Student: The target is an NlpE C-terminal OB domain-containing protein.

Target sequence: MKKIVTLLLFIAFVSCKTDQGKPFTGGFVYYADAAVFQVGNAIHGVVLNDKVTEIANQAKAFQKEPTDMVQVEVLGELIPKGANEEGWPYKLKINKVISVTALAQNKNDVIKLGK

Starting minibinder sequence: DIEEILKELEKAEKKNPNEFFIASYRLIKSKGLSKEEKKKILEYLKKNVPKEMKFIIKFIEKFIDFLN

Folding the sequences together gives this model.
């Protein structure tokens, strides 16, 4: 029971720690080095990395204008902003892009959350 | 209608930064205002909003150069 069981439990635990963060689905826009991610009634900043560029490239197929929001699904992490940093309280660091599609709200062509 | 948009912006500012961003984004995407009118509204807001809200105006200003 001692060492072998402990080792097996450790291996299983290590396997659970290899994810790329939590799923986030929401509205996304990136233009002129400014990006936001809208999840429900919350607006988050976005860490500018290669995943943002990946989304922006895919977003072109669903945008009439480069300032249009698109719907995205990602794996990522919310990171608090720096103490002296301006901006929303959290920034989404995107680790994996799952999908990029047209904005799901089709009753209006603008963001309508918390209405 | 410009007056209605301004009322929504002022109301949203008093609520929270998320609502203020949403209202400001609607302003920018509005088809009923010229680029010059949007710029005037943003300049007014930039002078009159609390310091902690100014980052939202700076963000939205980057979008205005695209608009017609």
């Amino acid at each position: 029971m001692k060492k072998i069981v402990t080792l097996l439990l450790f291996i299983a635990f290590v396997s659970c720690k290899t994810d790329q963060g939590k799923p986030f689905t929401g509205g996304f826009v990136y233009y002129a080095d400014a990006a936001v991610f809208q999840v429900g009634n919350a607006i988050h900043g976005v860490v500018l990395n290669d995943k943002v560029t990946e989304i922006a490239n895919q977003a072109k197929a669903f945008q009439k204008e480069p300032t249009d929001m698109v719907q995205v699904e990602v794996l990522g992490e919310l990171i608090p902003k720096g103490a002296n940093e301006e901006g929303w309280p959290y920034k989404l660091k995107i680790n994996k892009v799952i999908s990029v599609t047209a904005l799901a709200q089709n009753k209006n062509d603008v963001i309508k959350l918390g209405k | 209608d410009i007056e209605e948009i301004l009322k929504e912006l002022e109301k949203a500012e008093k609520k929270n930064p998320n609502e203020f961003f949403i209202a400001s984004y609607r302003l920018i995407k509005s088809k009923g205002l010229s680029k010059e009118e949007k710029k005037k509204i943003l300049e007014y807001l930039k002078k009159n909003v609390p310091k902690e809200m100014k980052f939202i105006i700076k963000f939205i200003e980057k979008f205005i150069d695209f608009l017609n």

Tutor: All structures and effects on binding here are computed estimates, untested by experiment.

Student: What do the binder swaps N18I and F63L do to the interaction with the target?

Tutor: They are predicted to loosen it. In the binder's helix 2, N18 hydrogen-bonds to the backbone of target N41 and I43, which isoleucine's side chain cannot do. In helix 4, F63 rests against target V29, Y31 and T67, while the smaller leucine reaches only T67. Either loss could matter, and the starting design remains the running best.

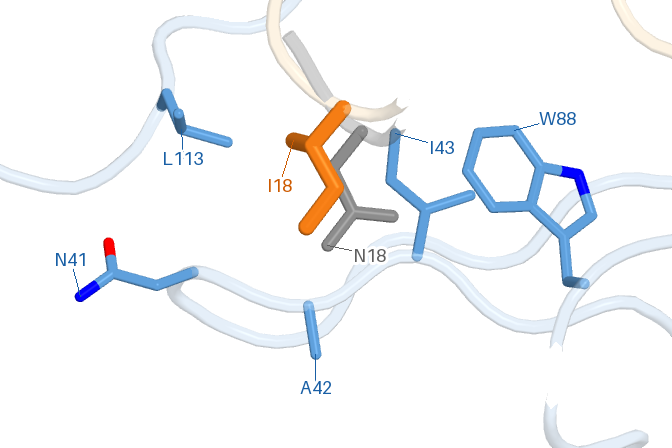
N18I near target N41, A42 and I43, with the old side chain gray, the new one orange and target residues blue. Dashes in these pictures mark polar contacts in a single prediction; some don't hold up in repeat predictions, and the text doesn't count them.

Student: Does F21V with F66E weaken predicted binding?

Tutor: Yes, severely. Binder F21 nestles among target V36, I43, M69 and W88, and binder F66 lies against target Y31, E65, P66 and T67. The variant cannot be placed reliably on the target. Removing both rings plausibly costs too much nonpolar contact, though neither swap can be singled out.

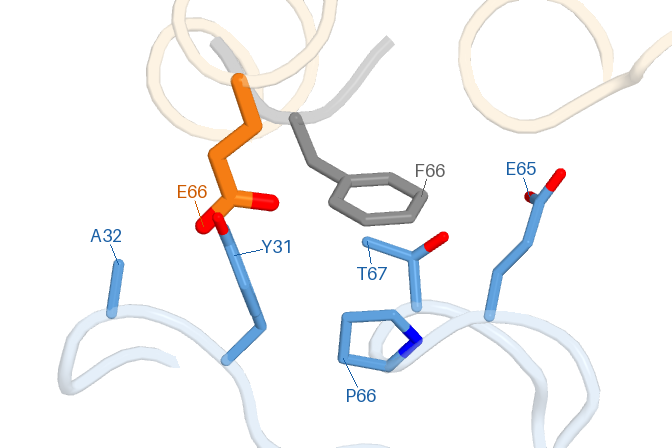
F66E overlaid on the earlier design's pose, near target Y31, E65, P66 and T67.

Student: How does F66D alone alter the interaction?

Tutor: The modeled interaction is diminished. Aspartate hydrogen-bonds to target Y31 but gives up the ring's contacts with E65, P66 and T67, although binder I28 now meets that threonine. A negative charge near target E65 may also be unwelcome.

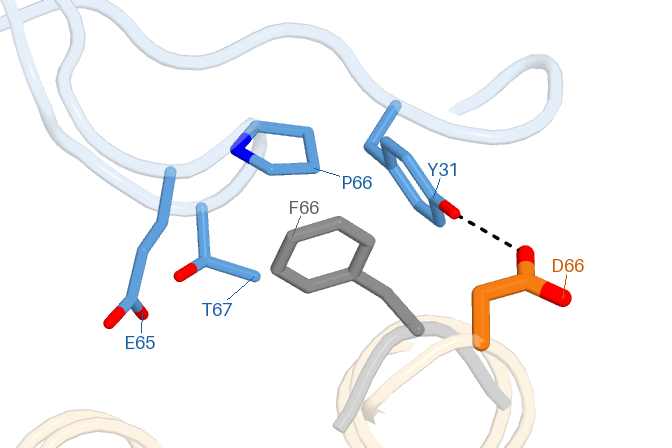
F66D beside target Y31, E65, P66 and T67.

Student: Would F59W be expected to mature affinity?

Tutor: No, here it erodes predicted affinity. From helix 4, either ring covers A34, A35 and V36, a nonpolar stretch of target strand. With the partners unchanged, the contacts don't explain the decline.

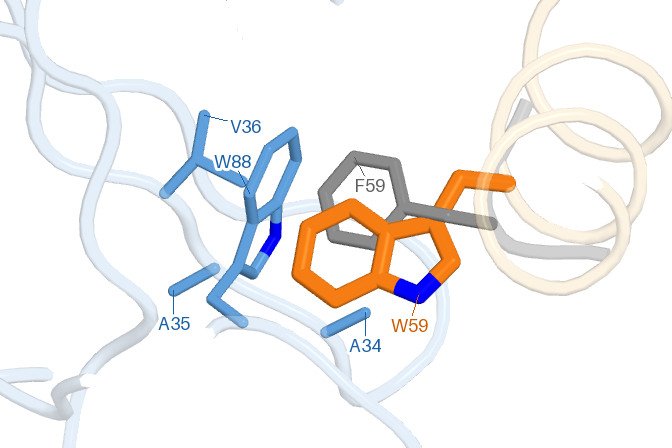
F59W beside target A34, A35, V36 and W88.

Student: Tighter or looser predicted binding after R26K and K62A?

Tutor: Looser. Binder R26 hydrogen-bonds to the backbone of target I111, whereas lysine finds no lasting partner. Binder K62 touches target A32 and forms a salt bridge with D33; alanine trades these for contact with target Y31. The lost polar links are a likely cause, but their shares are unknown.

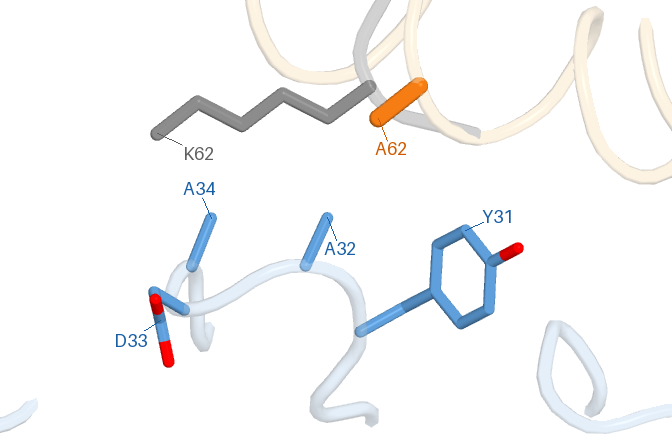
K62A beside target Y31, A32 and D33.

Student: Does N18D leave modeled binding intact?

Tutor: Yes, and it is predicted to improve it. Aspartate stays against target A42 and I43, though asparagine's hydrogen bonds to the target backbone disappear. Binder I22 gains target Q38 and binder F55 gains target E86, while binder Y25 loses target I111. A similarly sized, charged side chain may let the neighbors settle better. This variant becomes the running best.

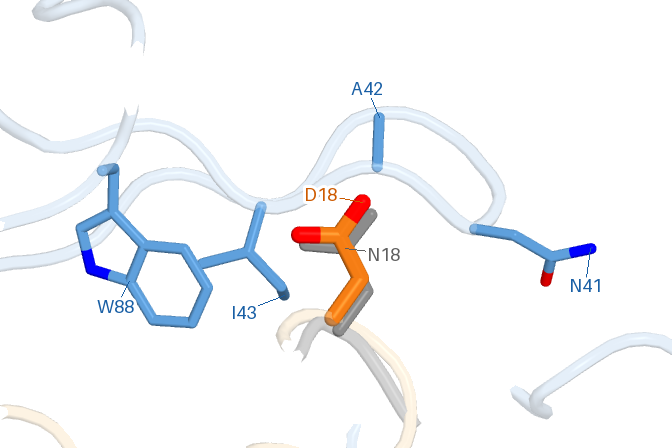
N18D beside target N41, A42 and I43.

Student: With N18D carried forward, what do Y25V, R26P and F55E do to the interaction?

Tutor: They loosen it greatly in the prediction, leaving no trustworthy bound arrangement. Binder Y25 hydrogen-bonds to the backbone of target T67 and M69, which valine's side chain cannot do. Binder F55 lies along target E86, G87 and W88, where glutamate would bring like charges together. Binder R26 only grazes target N108, but proline could distort helix 2. Any of these might contribute.

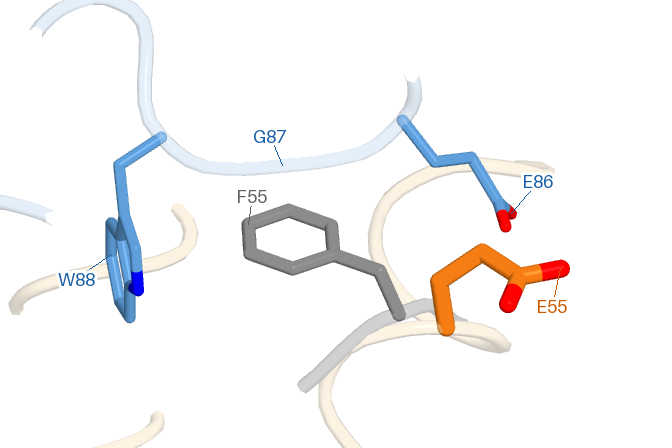
F55E overlaid on the earlier design's pose, near target E86, G87 and W88.

Student: Do P17M, K29T and I56W weaken predicted binding?

Tutor: Yes, by a lot. Binder K29 forms salt bridges with target E65 and D68 and a hydrogen bond to T67; the short, neutral threonine merely brushes T67. Binder I56 leans on target W88, but its replacement holds no contact, and binder M17 only skims W88. The binder also shifts, losing contacts with target A35 and V29. Lost charge pairing is a plausible cause, though not an isolated one.

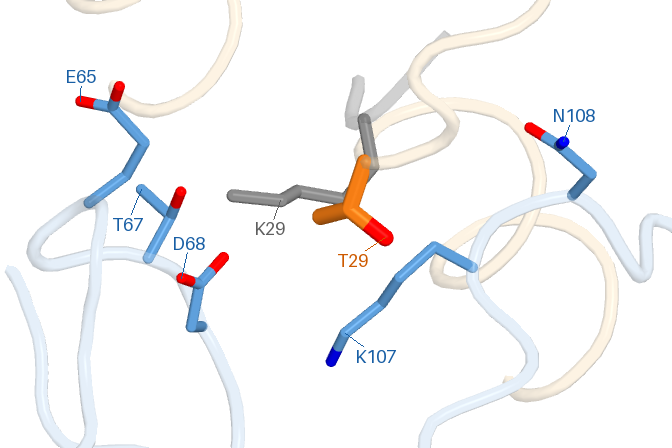
K29T near target E65, T67 and D68.

Student: How do L27M, K46F and F66S alter the interaction?

Tutor: The computed interaction is enhanced, and all three swaps join the running best. Binder positions 27 and 46 have no stable target partner before or after. Binder S66 gives up most of the ring's contacts but stays against target Y31, hydrogen-bonding to it through its own backbone, and binder K29 settles against target T67. A small neutral residue may suit this spot better than aspartate, but the credit belongs to the group.

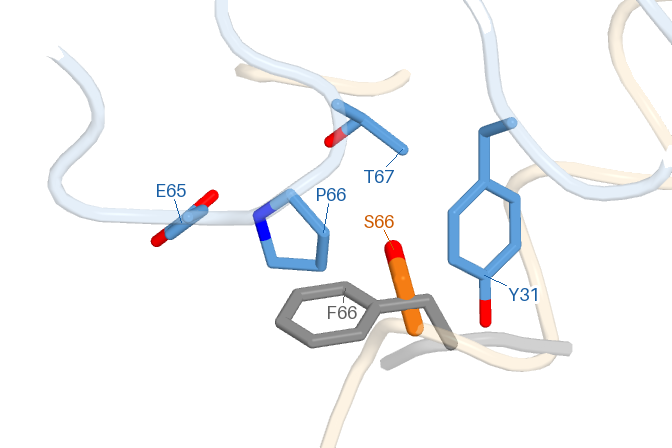
F66S beside target Y31, E65, P66 and T67.

Student: Would P17A, K54H and F59W together be expected to mature affinity?

Tutor: No, predicted affinity drops. Binder residue 17 still grazes target W88, binder residue 54 still has no regular partner, and binder W59 covers target A34, A35 and V36 as phenylalanine does. These contacts offer no explanation.

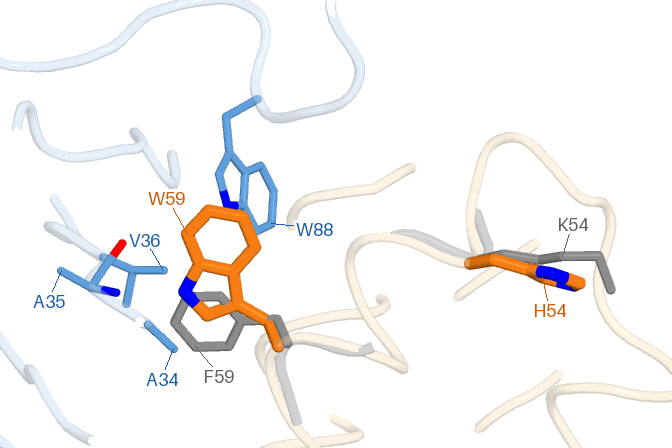
F59W and K54H, shown with target A34, A35, V36 and W88.

Student: Tighter or looser predicted binding after just P17A and F59W?

Tutor: Tighter, so both enter the running best. Binder A17 still grazes target W88, while binder W59 keeps the strand contacts and adds a hydrogen bond to the backbone of target Y31, something tryptophan's ring NH allows. Binder K62 gains target Y31, and binder S66 gains target P66 and a hydrogen bond to T67, though binder K29 and F63 lose some contact.

Comparison with the previous variant implicates K54H in that decline. Since F59W alone sets the starting design back, its value seems to depend on the surrounding sequence.

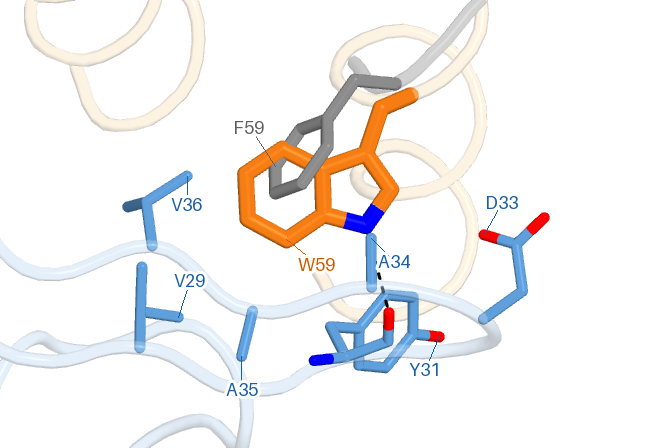
F59W among target Y31, A34, A35 and V36.

Student: What do I57V and I64V do to the interaction?

Tutor: They loosen the modeled interaction. Neither helix 4 position engages the target before or after, yet binder W59 loses its hydrogen bond to target Y31, and binder K62 loses contact with that tyrosine. New contacts form with target W88, V29 and A34. Trimming the isoleucines may change how the helix is supported.

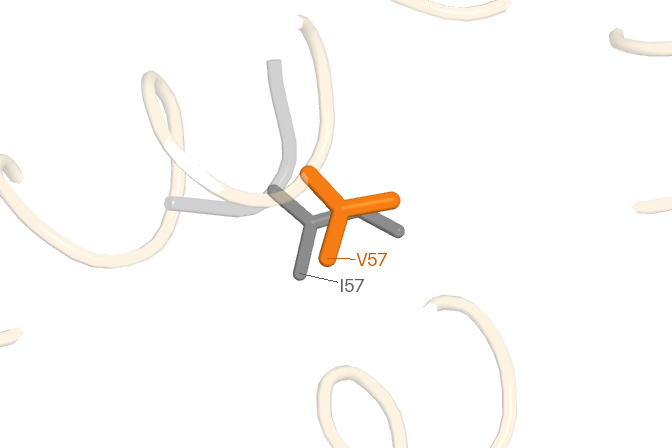
I57V in the binder, with no target residue close enough to draw.

Student: Do E3K, L9I and S30N weaken predicted binding?

Tutor: Yes, they do. Binder positions 3 and 9 lie in helix 1 and position 30 in a loop, all without lasting target contact in either form. Still, the binder shifts, gaining contacts with target W88 and V29 while its W59 and K62 let go of target Y31. The effect looks indirect.

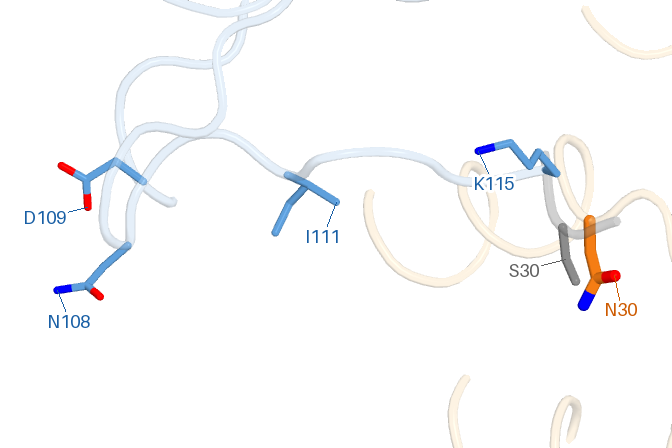
S30N, shown with target N108, D109, I111 and K115.

Student: How does R26Q alter the interaction?

Tutor: The predicted interaction is sharply diminished. Arginine only brushes target I111, and glutamine brushes I111 and L113, so local contacts don't account for so large a drop. Binder W59 and K62 again lose target Y31, as helix 4 picks up contacts with target W88, V29 and A34. Arginine may help position the binder.

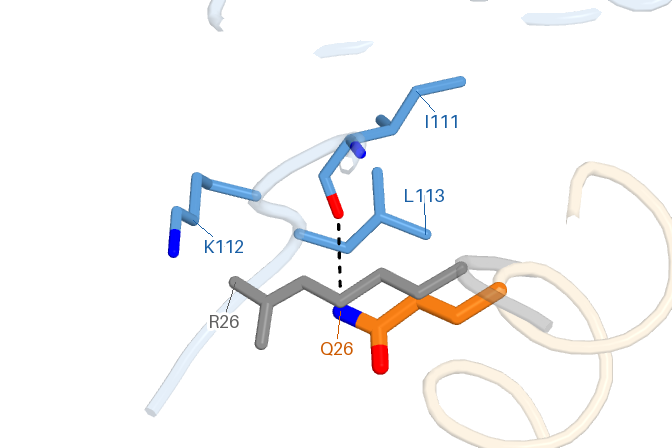
R26Q near target I111, K112 and L113.

Student: Would G32E be expected to mature affinity?

Tutor: No, it erodes computed affinity. This binder loop position has no settled target partner as either residue, but binder K62 loses target Y31. Glycine permits backbone angles that glutamate disfavors, so the loop may be strained.

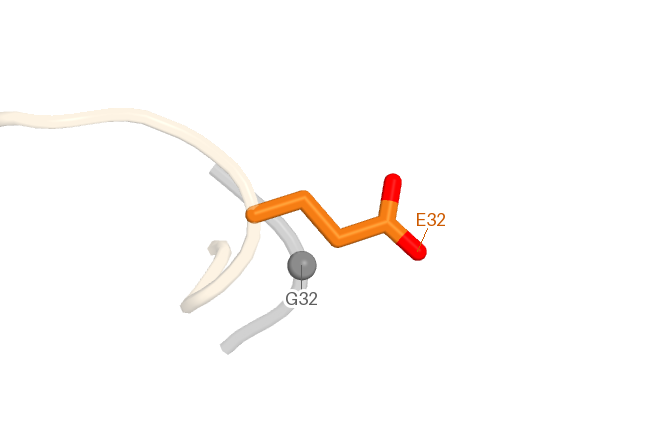
G32E in the binder, with no target residue within drawing range.

Student: Tighter or looser predicted binding after K58R and L67Q?

Tutor: Looser. Binder R58 turns a glancing contact with target E86 into a salt bridge, while binder Q67 loses leucine's faint touch on target E65. Binder W59 and K62 part from target Y31, and binder S66 from target P66. The salt bridge and some new nonpolar contacts apparently fail to compensate.

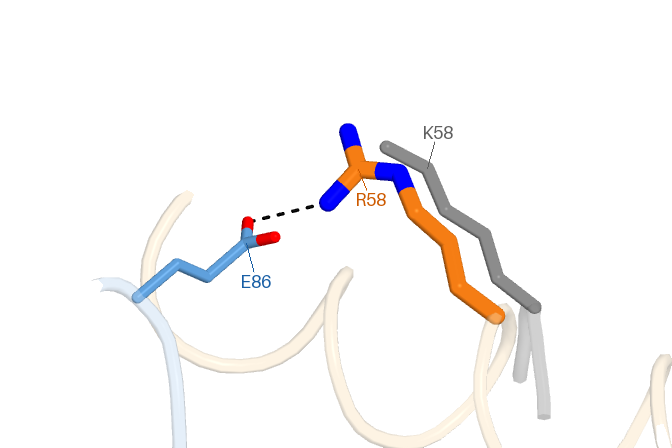
K58R beside target E86.

Student: Do I28L and K62H leave modeled binding intact?

Tutor: No, they are predicted to impair it badly. Binder residue 28 has no consistent target contact either way. Binder K62 lies against target Y31 and pairs with D33, whereas the shorter, mostly neutral histidine meets A32 and A34. Binder W59 moves its hydrogen bond from target Y31 to A35, and leaves V36 for G87 and W88. As with the K62A variant, losing the salt bridge may matter, but neither swap appears alone.

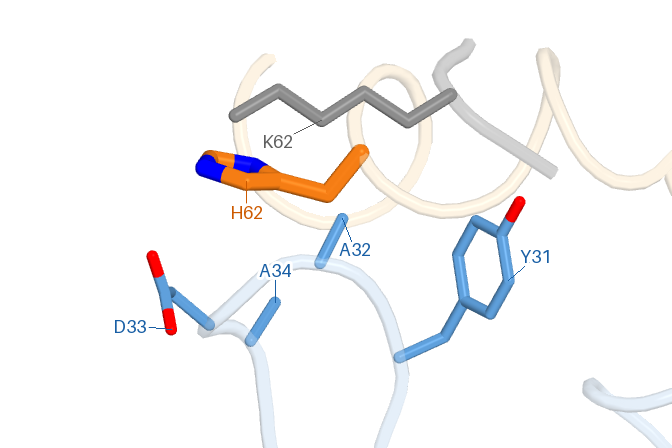
K62H beside target Y31, A32, D33 and A34.

Student: What do G32E and K39E together do to the interaction?

Tutor: They are expected to loosen it greatly. Binder E32 now reaches target K115, while binder position 39, in helix 3, stays unengaged. Binder W59 and K62 exchange target Y31 for W88 and A34, respectively. The drop exceeds that of G32E alone, suggesting that K39E adds harm in this pairing.

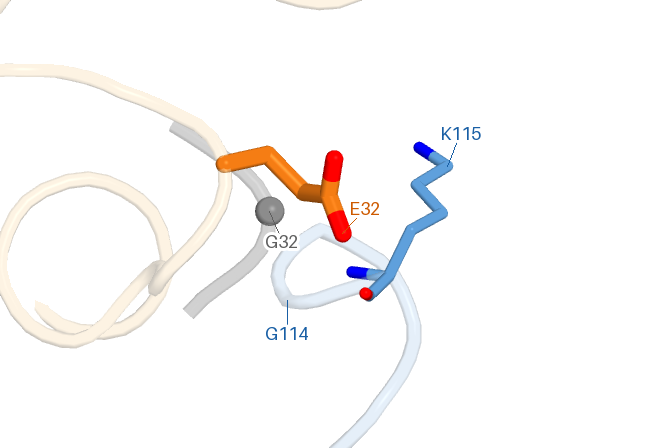
G32E near target G114 and K115.

Student: Do L9I, S30N and G32E weaken predicted binding?

Tutor: Yes, drastically. None of these positions holds onto the target before or after, but the binder shifts. Its W59 hydrogen-bonds to the backbone of target A35 instead of Y31, and its K62 leaves target Y31 to lie against D33. Changes to helix 1 and the loop may disturb how the binding face is presented.

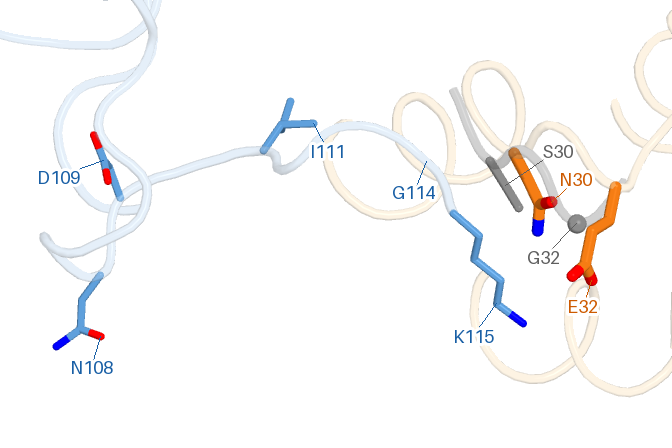
S30N and G32E, shown with target N108, D109, I111, G114 and K115.

Student: Which design is best overall?

Tutor: The one carrying P17A, N18D, L27M, K46F, F59W and F66S. It is predicted to bind far better than the start, with a confidently modeled interface.

Final sequence: DIEEILKELEKAEKKNADEFFIASYRMIKSKGLSKEEKKKILEYLFKNVPKEMKFIIKWIEKFIDSLN

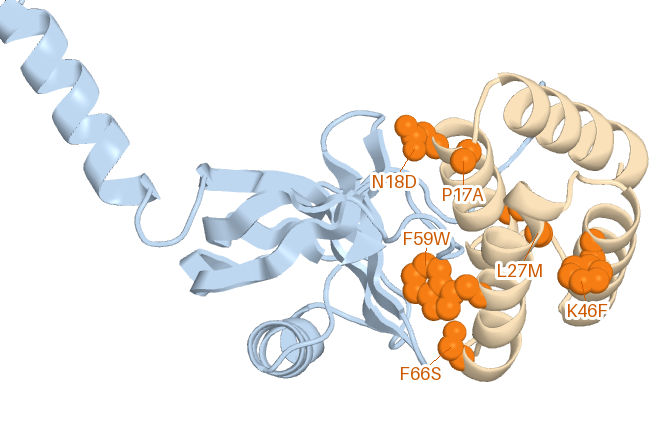
The final complex, with the target pale blue, the binder pale orange and side chains that differ from the start as orange spheres.

Student: What does this target want from a binder?

Tutor: The predictions favor a nonpolar, largely aromatic face on helices 2 and 4. Binder F21 and I22 cover the region around target I43, binder F55 and I56 meet target W88, and binder F63 meets target Y31 and T67. In the final sequence context, they favor tryptophan at binder position 59, covering target A34 to V36 and hydrogen-bonding to the backbone of Y31.

Around that face, they favor lysines opposite acids: binder K29 with target E65 and D68, and binder K62 with target D33. They also favor aspartate at binder position 18, a hydrogen-bonding tyrosine at 25 and arginine at 26, and they accommodate serine at 66. Many of these preferences rest on grouped swaps or contacts alone.

They disfavor acids at binder positions 55 and 66, shrinking the central aromatic residues, and replacing the loop glycine at 32 with glutamate. Even swaps away from the interface deserve caution, since many weaken predicted binding while the binder's W59 and K62 lose their hold on target Y31.